# Editing a minibinder against a Filifactor alocis isochorismatase family protein

The target is an isochorismatase family protein from Filifactor alocis.

Target sequence: MKNTVLMVIDIQNAGINNRPANKEQFIENVVQLIDCARSNDLEVIHVRQNNPPGGILETGIPGWEIYHEVAPVNDEIIIDKFKCSAFLNTNLSEELQKRGTENIIMAGMRTELCVDTTCRVAFEYGYNVIIPKGCTSTFDTPLSKGEDMAKYFEDSVWNSRFAEVAPLENILNRIRA

Starting binder sequence: SDDEDDEDYDYLQKEFIKQYAPLILAFAKKHLGLDLTEEDLKKMSPKELKKLKIQFTHKDFIQ

A model of the two together, with the target as the first chain:
């Protein structure tokens, strides 16, 4: 896949330790994406949420660190952000422009917050967003189970409006081609 | 409903309270109007703790 990056959003210790929906399958799916990207010269860009002192993701504390199974290697960049959009007050747009990026494969958490916000902003900026099924997650809320939230965004919010939503194996095959 | 998921009782009692107690207590005071103690959290039923975890996560786990 030309002019494409894999963007992994906010998979950090505090979030994972709080047990997002389908945690084990979610992490396995993202690991498959990352391994496939690395094996096929597709760059992996990591996004990391930060909080001011006292927050759950306070910069520098153990909970803030990227989860070990999806951690950056070599020269993979990390985009540190303080709000839902990975573009807001970050160098992400500049880094994508330097790379001539046209397509963004997105994975991470939370489905309805940082992933959705970043997806819609990327769409407005003219990027082609691709979201493999089962590669986002979130927590239960008073109104919805996390797995239902992820499916709702995949099937009813993103696909054909803001992103191409497709089975993971189809996306892996496209990366390998 | 309390019959949809079995709670991981060990997680709620051992990890959720242990890791997040100061934040849970602050959340309860600010958003629920409750002056809870850590001992109060330890006495909660699994169902009550799951509900509190969901509310706390919804309000304070911003991603």

All structures and outcomes described here were computed, so each gain or loss is a prediction and none is a measured affinity.

## 1. I54H and D60V

Combining I54H and D60V left predicted affinity essentially unchanged. Both edits lay in the binder's third helix, where one exchanged a hydrophobic side chain for a polar ring and the other removed a negative charge. Neither the starting design nor the mutant could be placed reliably on the target, so there were no contacts to compare. The starting design remained the parent.

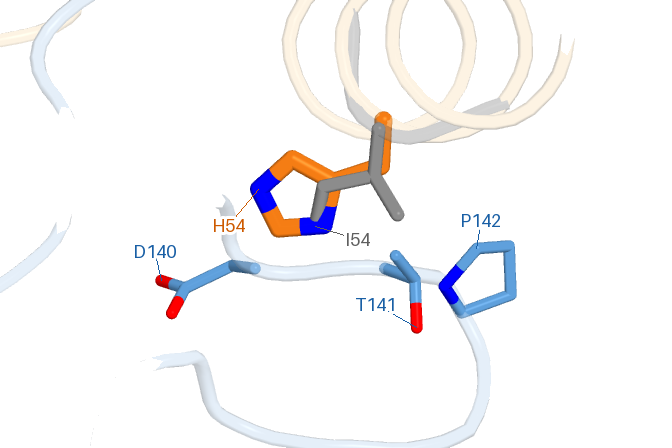
Binder edit I54H beside target D140, T141 and P142, with the old side chain in gray, the new one in orange and target residues in blue. In every panel, a dashed line is a polar contact in that particular model; the description keeps to bonds found in a majority of the models.

## 2. T57N

T57N, also in the third helix, made no appreciable difference to the prediction. Unlike the parent, however, this mutant had a defined position on the target. Its N57 hydrogen-bonded to target N18 and to the backbone of target D140, made a backbone hydrogen bond with target R110, and rested against target F139. These plausible contacts did not add up to an overall advantage, and the edit was set aside.

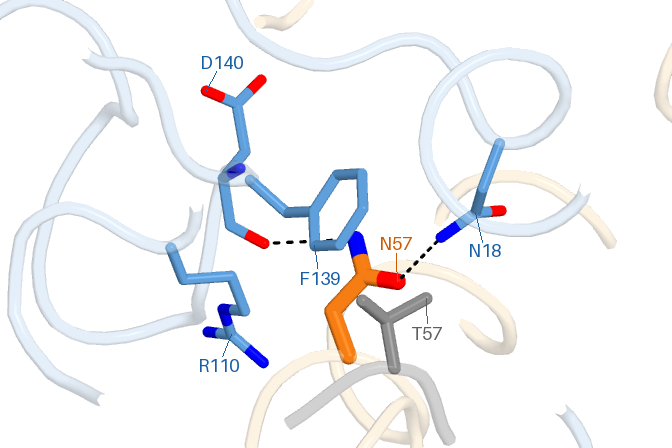
Binder edit T57N with target N18, R110, F139 and D140.

## 3. E4Q and Y11E

With E4Q and Y11E, the modelled interface deteriorated. Together they moved a negative charge along the binder's first helix and removed an aromatic ring. The binding geometry was uncertain before and after, so the loss could not be traced to a contact or assigned to either edit. Both were dropped.

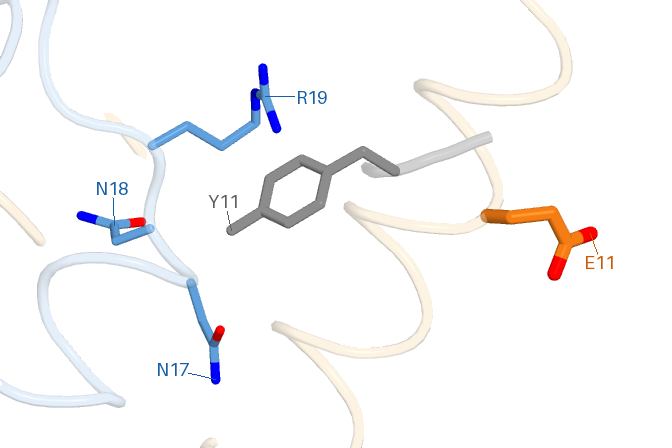
Binder edit Y11E with target N17, N18 and R19.

## 4. Y11F

For Y11F, predicted affinity stayed about level. This edit kept the ring in the first helix and took away only its hydroxyl. With the binder still lacking a dependable placement, the result said little about what that hydroxyl might do in a formed interface. The parent kept its tyrosine.

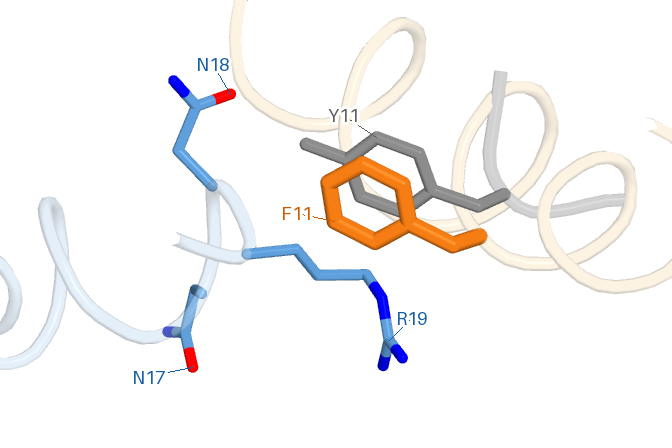
Binder edit Y11F with target N17, N18 and R19.

## 5. D8N and I62P

The mutant carrying D8N and I62P came out much the same as the parent. D8N neutralized an acid in the first helix, while I62P restricted the backbone of the binder's C-terminal loop. The model again failed to settle on a binding mode, and neither edit was retained.

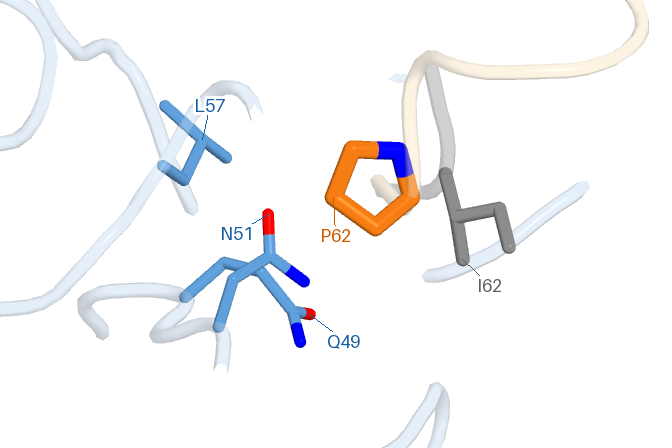
Binder edit I62P with target Q49, N51 and L57.

## 6. F16W and Y20F

F16W and Y20F together produced a predicted gain. Where the parent had no well-defined position, this mutant set its first helix against a helical stretch of the target. Binder W16 hydrogen-bonded to target N18, and binder F20 lay against target A14, N17 and N18.

The two positions were about a helical turn apart and so faced the same way. Tryptophan offered a ring NH that phenylalanine lacked, while removing the hydroxyl at position 20 may have made that ring easier to bury. Either or both could have accounted for the gain. This mutant became the parent.

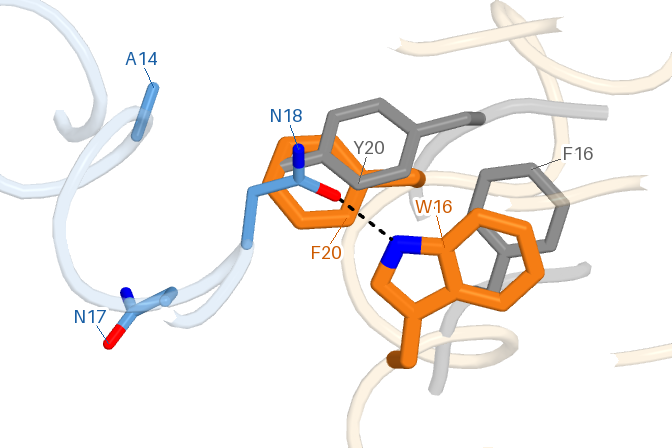
Binder edits Y20F and F16W with target A14, N17 and N18.

## 7. F56Y

Predicted affinity decreased with F56Y. In the parent, F56 of the binder's third helix made a hydrophobic contact with I56 in a target loop. The mutant could no longer be positioned with confidence. An isoleucine side chain offers a hydroxyl no hydrogen-bonding partner, so the added polarity or length was probably unwelcome. The phenylalanine stayed.

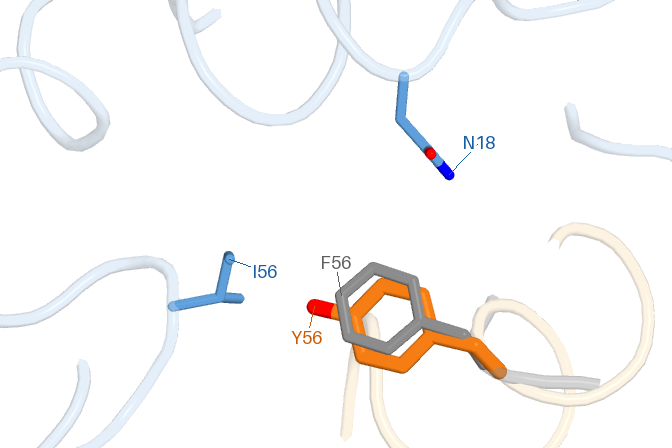
Binder edit F56Y with target N18 and I56.

## 8. F56R

F56R brought a large predicted loss. The ring that had met target I56 gave way to a flexible, positively charged side chain, and the binding mode again became uncertain. Taken with the milder loss for tyrosine, this suggested that the site preferred a nonpolar surface and tolerated charge even less than a hydroxyl. The edit was discarded.

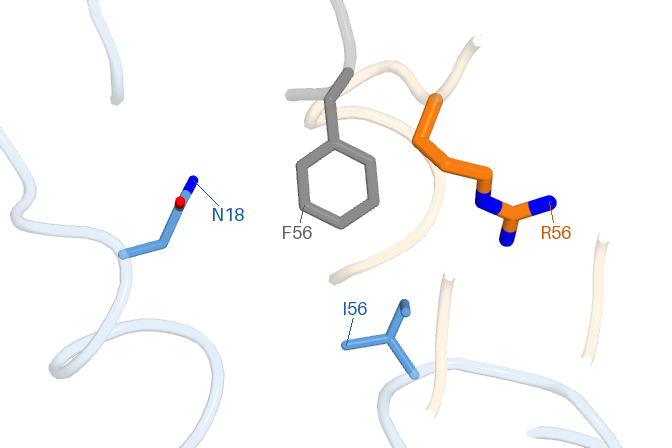
Binder edit F56R with target N18 and I56.

## 9. L23F

The modelled interface deteriorated sharply with L23F. Binder L23 had reached target I56 from the first helix, whereas the mutant had no reliable placement. Since both side chains were hydrophobic, size or shape was the likelier problem: a rigid ring may not have fitted in the space beside the target loop. The parent was unchanged.

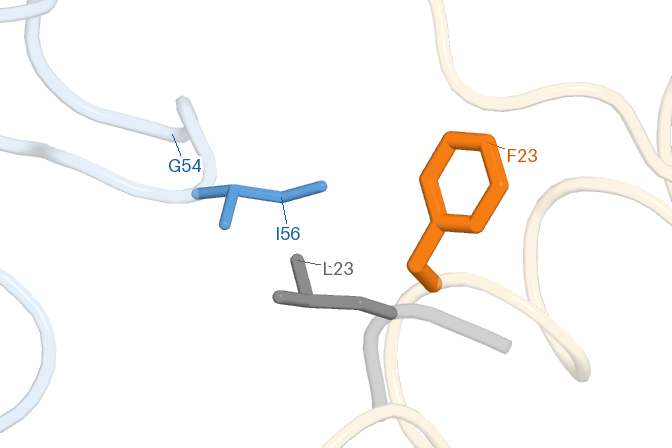
Binder edit L23F, with the mutant laid onto the parent's pose, beside target G54 and I56.

## 10. W16F and L23K

Pairing W16F with L23K gave a predicted loss. The first edit removed the binder's ring NH and with it the means to hydrogen-bond to target N18. The second put a long, charged side chain where leucine had touched target I56. Either could have contributed to the uncertain docking that followed, and their effects could not be separated. Neither went forward.

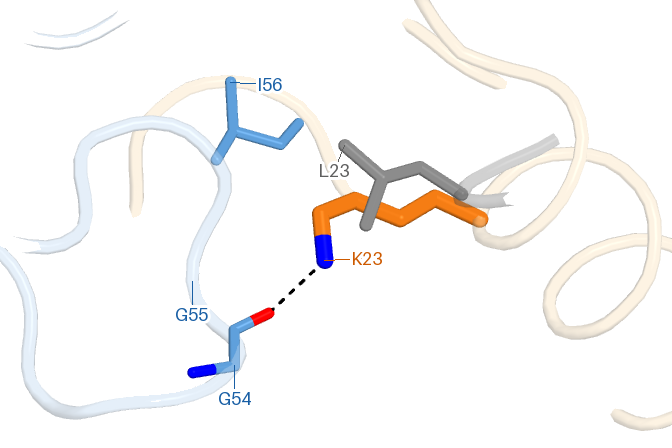
Binder edit L23K with target G54, G55 and I56.

## 11. D8N and F61E

Predicted affinity fell steeply when D8N was combined with F61E. Binder D8 had only grazed target R19. Binder F61, in the C-terminal loop, had nestled among target A14, N18, I56 and F139 and made a backbone hydrogen bond with target R110. No trustworthy arrangement remained in the mutant.

Replacing such a well-surrounded ring with a carboxylate seemed the more likely cause. D8N had not been tested alone, though, and its earlier neutral pairing came from a design with no defined interface. Both edits were rejected.

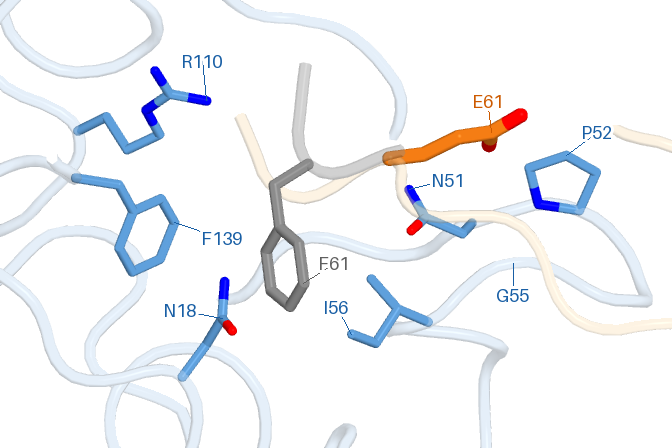
Binder edit F61E with target N18, N51, P52, G55, I56, R110 and F139.

## 12. T57N

Made in the parent that now carried W16 and F20, T57N improved the modelled interface. Binder T57 already hydrogen-bonded to target N18 and touched target F139. Asparagine preserved those contacts while adding a hydrogen bond to the backbone of target D140 and a backbone hydrogen bond with target R110. Elsewhere, binder F20 came into contact with target I56, and binder H58 with target T141.

The amide reached farther than threonine's hydroxyl and probably helped link neighboring parts of the target surface. The same edit had been neutral in the starting design, which suggested that it paid off only once the first helix was anchored. N57 was carried forward.

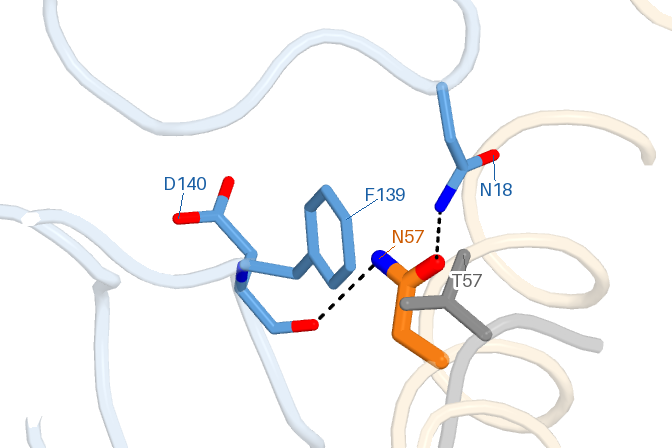
Binder edit T57N with target N18, F139 and D140.

## 13. Q19E

Predicted affinity increased with Q19E. At this position in the binder's first helix, glutamine and glutamate both lay against target N17 and hydrogen-bonded to it. The only other change was that binder F61 lost touch with target A14, so the contacts did not explain the gain. A carboxylate may have been a better acceptor for the asparagine's amide. The mutant took over as parent.

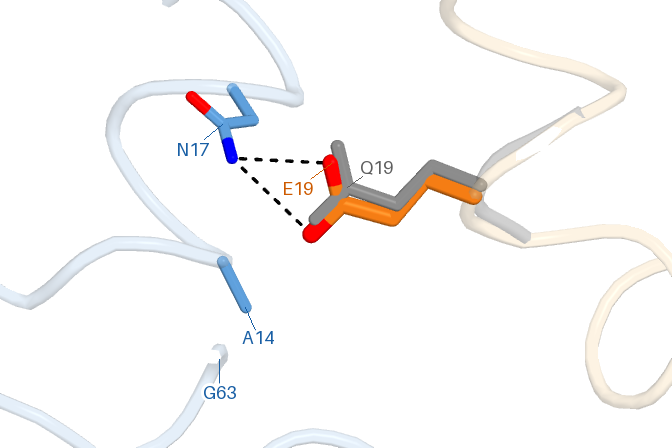
Binder edit Q19E with target A14, N17 and G63.

## 14. L23V

L23V was about neutral in the prediction. The shorter valine still reached target I56, while binder F61 picked up a contact with target G15 and binder Q63 with target L57. These additions brought no net benefit, but leucine's full length was apparently unnecessary, consistent with the idea that phenylalanine had been too bulky. The parent retained L23.

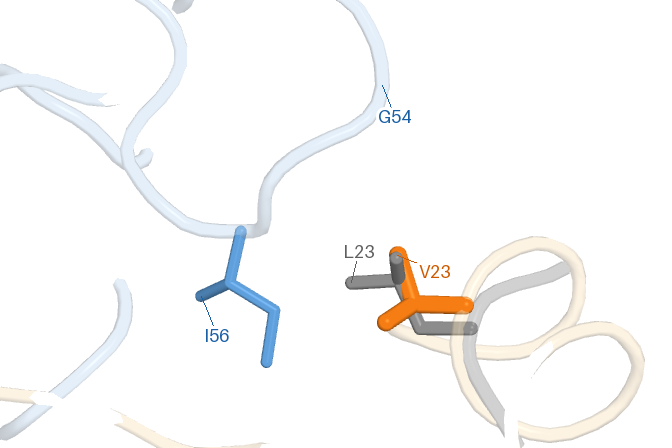
Binder edit L23V with target G54 and I56.

## 15. F20M and F61Y

A large predicted loss followed F20M and F61Y. Binder F20 had spanned target A14, N17, N18 and I56, but methionine touched only N17. Binder Y61 stayed against target R110 while losing the backbone hydrogen bond to it and the contacts with target N18, I56 and F139.

The disruption spread further. Binder E19 lost its hydrogen bond to target N17, and binder I54 and H58 parted from target D140 and T141, respectively. A new contact between binder F56 and target N18 did not compensate. The two phenylalanines appeared to help seat the whole binder, although the damage could not be divided between the edits. Both were dropped.

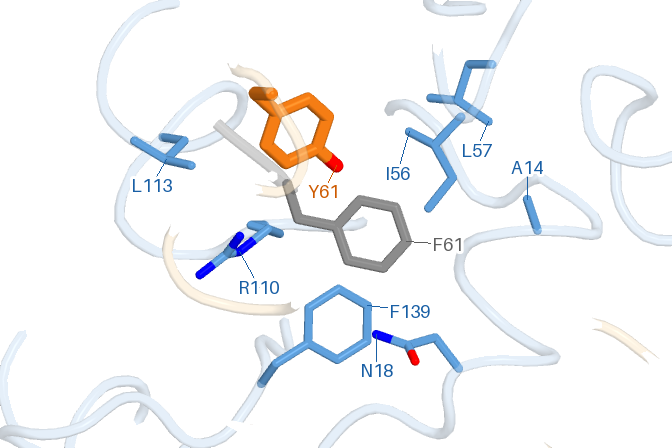
Binder edit F61Y with target A14, N18, I56, L57, R110, L113 and F139.

## 16. L23A and H58D

With L23A and H58D, the modelled interface improved. Binder A23 still touched target I56, and binder D58 lay against target T141 and P142 just as histidine had. The unchanged partners left the gain unexplained. Smaller side chains may have let the surfaces fit more comfortably, but neither edit was tested alone. Both were kept.

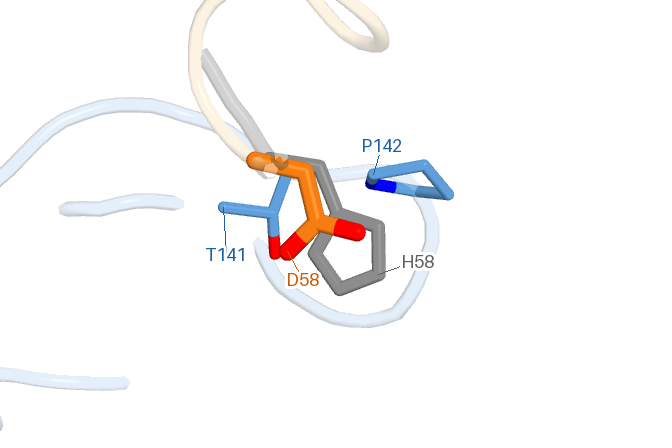
Binder edit H58D with target T141 and P142.

## The resulting design

The mutant from trial 16 was the best overall, carrying F16W, Q19E, Y20F, L23A, T57N and H58D. It showed a large predicted gain over the start and had a confidently modelled interface.

Final binder sequence: SDDEDDEDYDYLQKEWIKEFAPAILAFAKKHLGLDLTEEDLKKMSPKELKKLKIQFNDKDFIQ

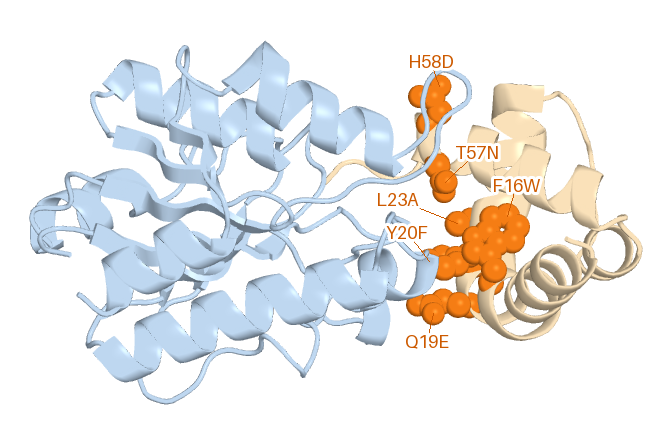
The whole final complex, with the target in pale blue, the binder in pale orange and the side chains that differ from the start as orange spheres.

## What the predictions favored for this target

The predictions favored a nonpolar cluster around target I56, supplied by binder F20, A23, F56 and F61. Phenylalanine suited positions 20 and 61, which also covered target A14 and N18, and position 56. A small aliphatic side chain was enough at position 23.

Hydrogen bonds surrounded this cluster. Target N18 engaged binder W16 and N57, with N57 also reaching the backbone of target D140, while target N17 paired with a glutamate at binder position 19. Binder I54 and D58 covered the target loop around T141 and P142. Other modelled contacts, whose individual value was not established, included binder Y11 and K53 bonding to the target backbone at N17 and N18, binder E15 forming a salt bridge with target R19, and binder Q63 lying against target D10, L57, M109 and R110.

The clearest things to avoid were a hydroxyl or positive charge at binder position 56 and a bulky ring at 23. Paired edits also argued, less directly, against lysine at 23, giving up W16 or F20, and adding polarity at 61. Overall, the predictions favored keeping the side chains facing target I56 nonpolar and closely fitted, with polar groups placed where the target's asparagines and backbone could pair with them.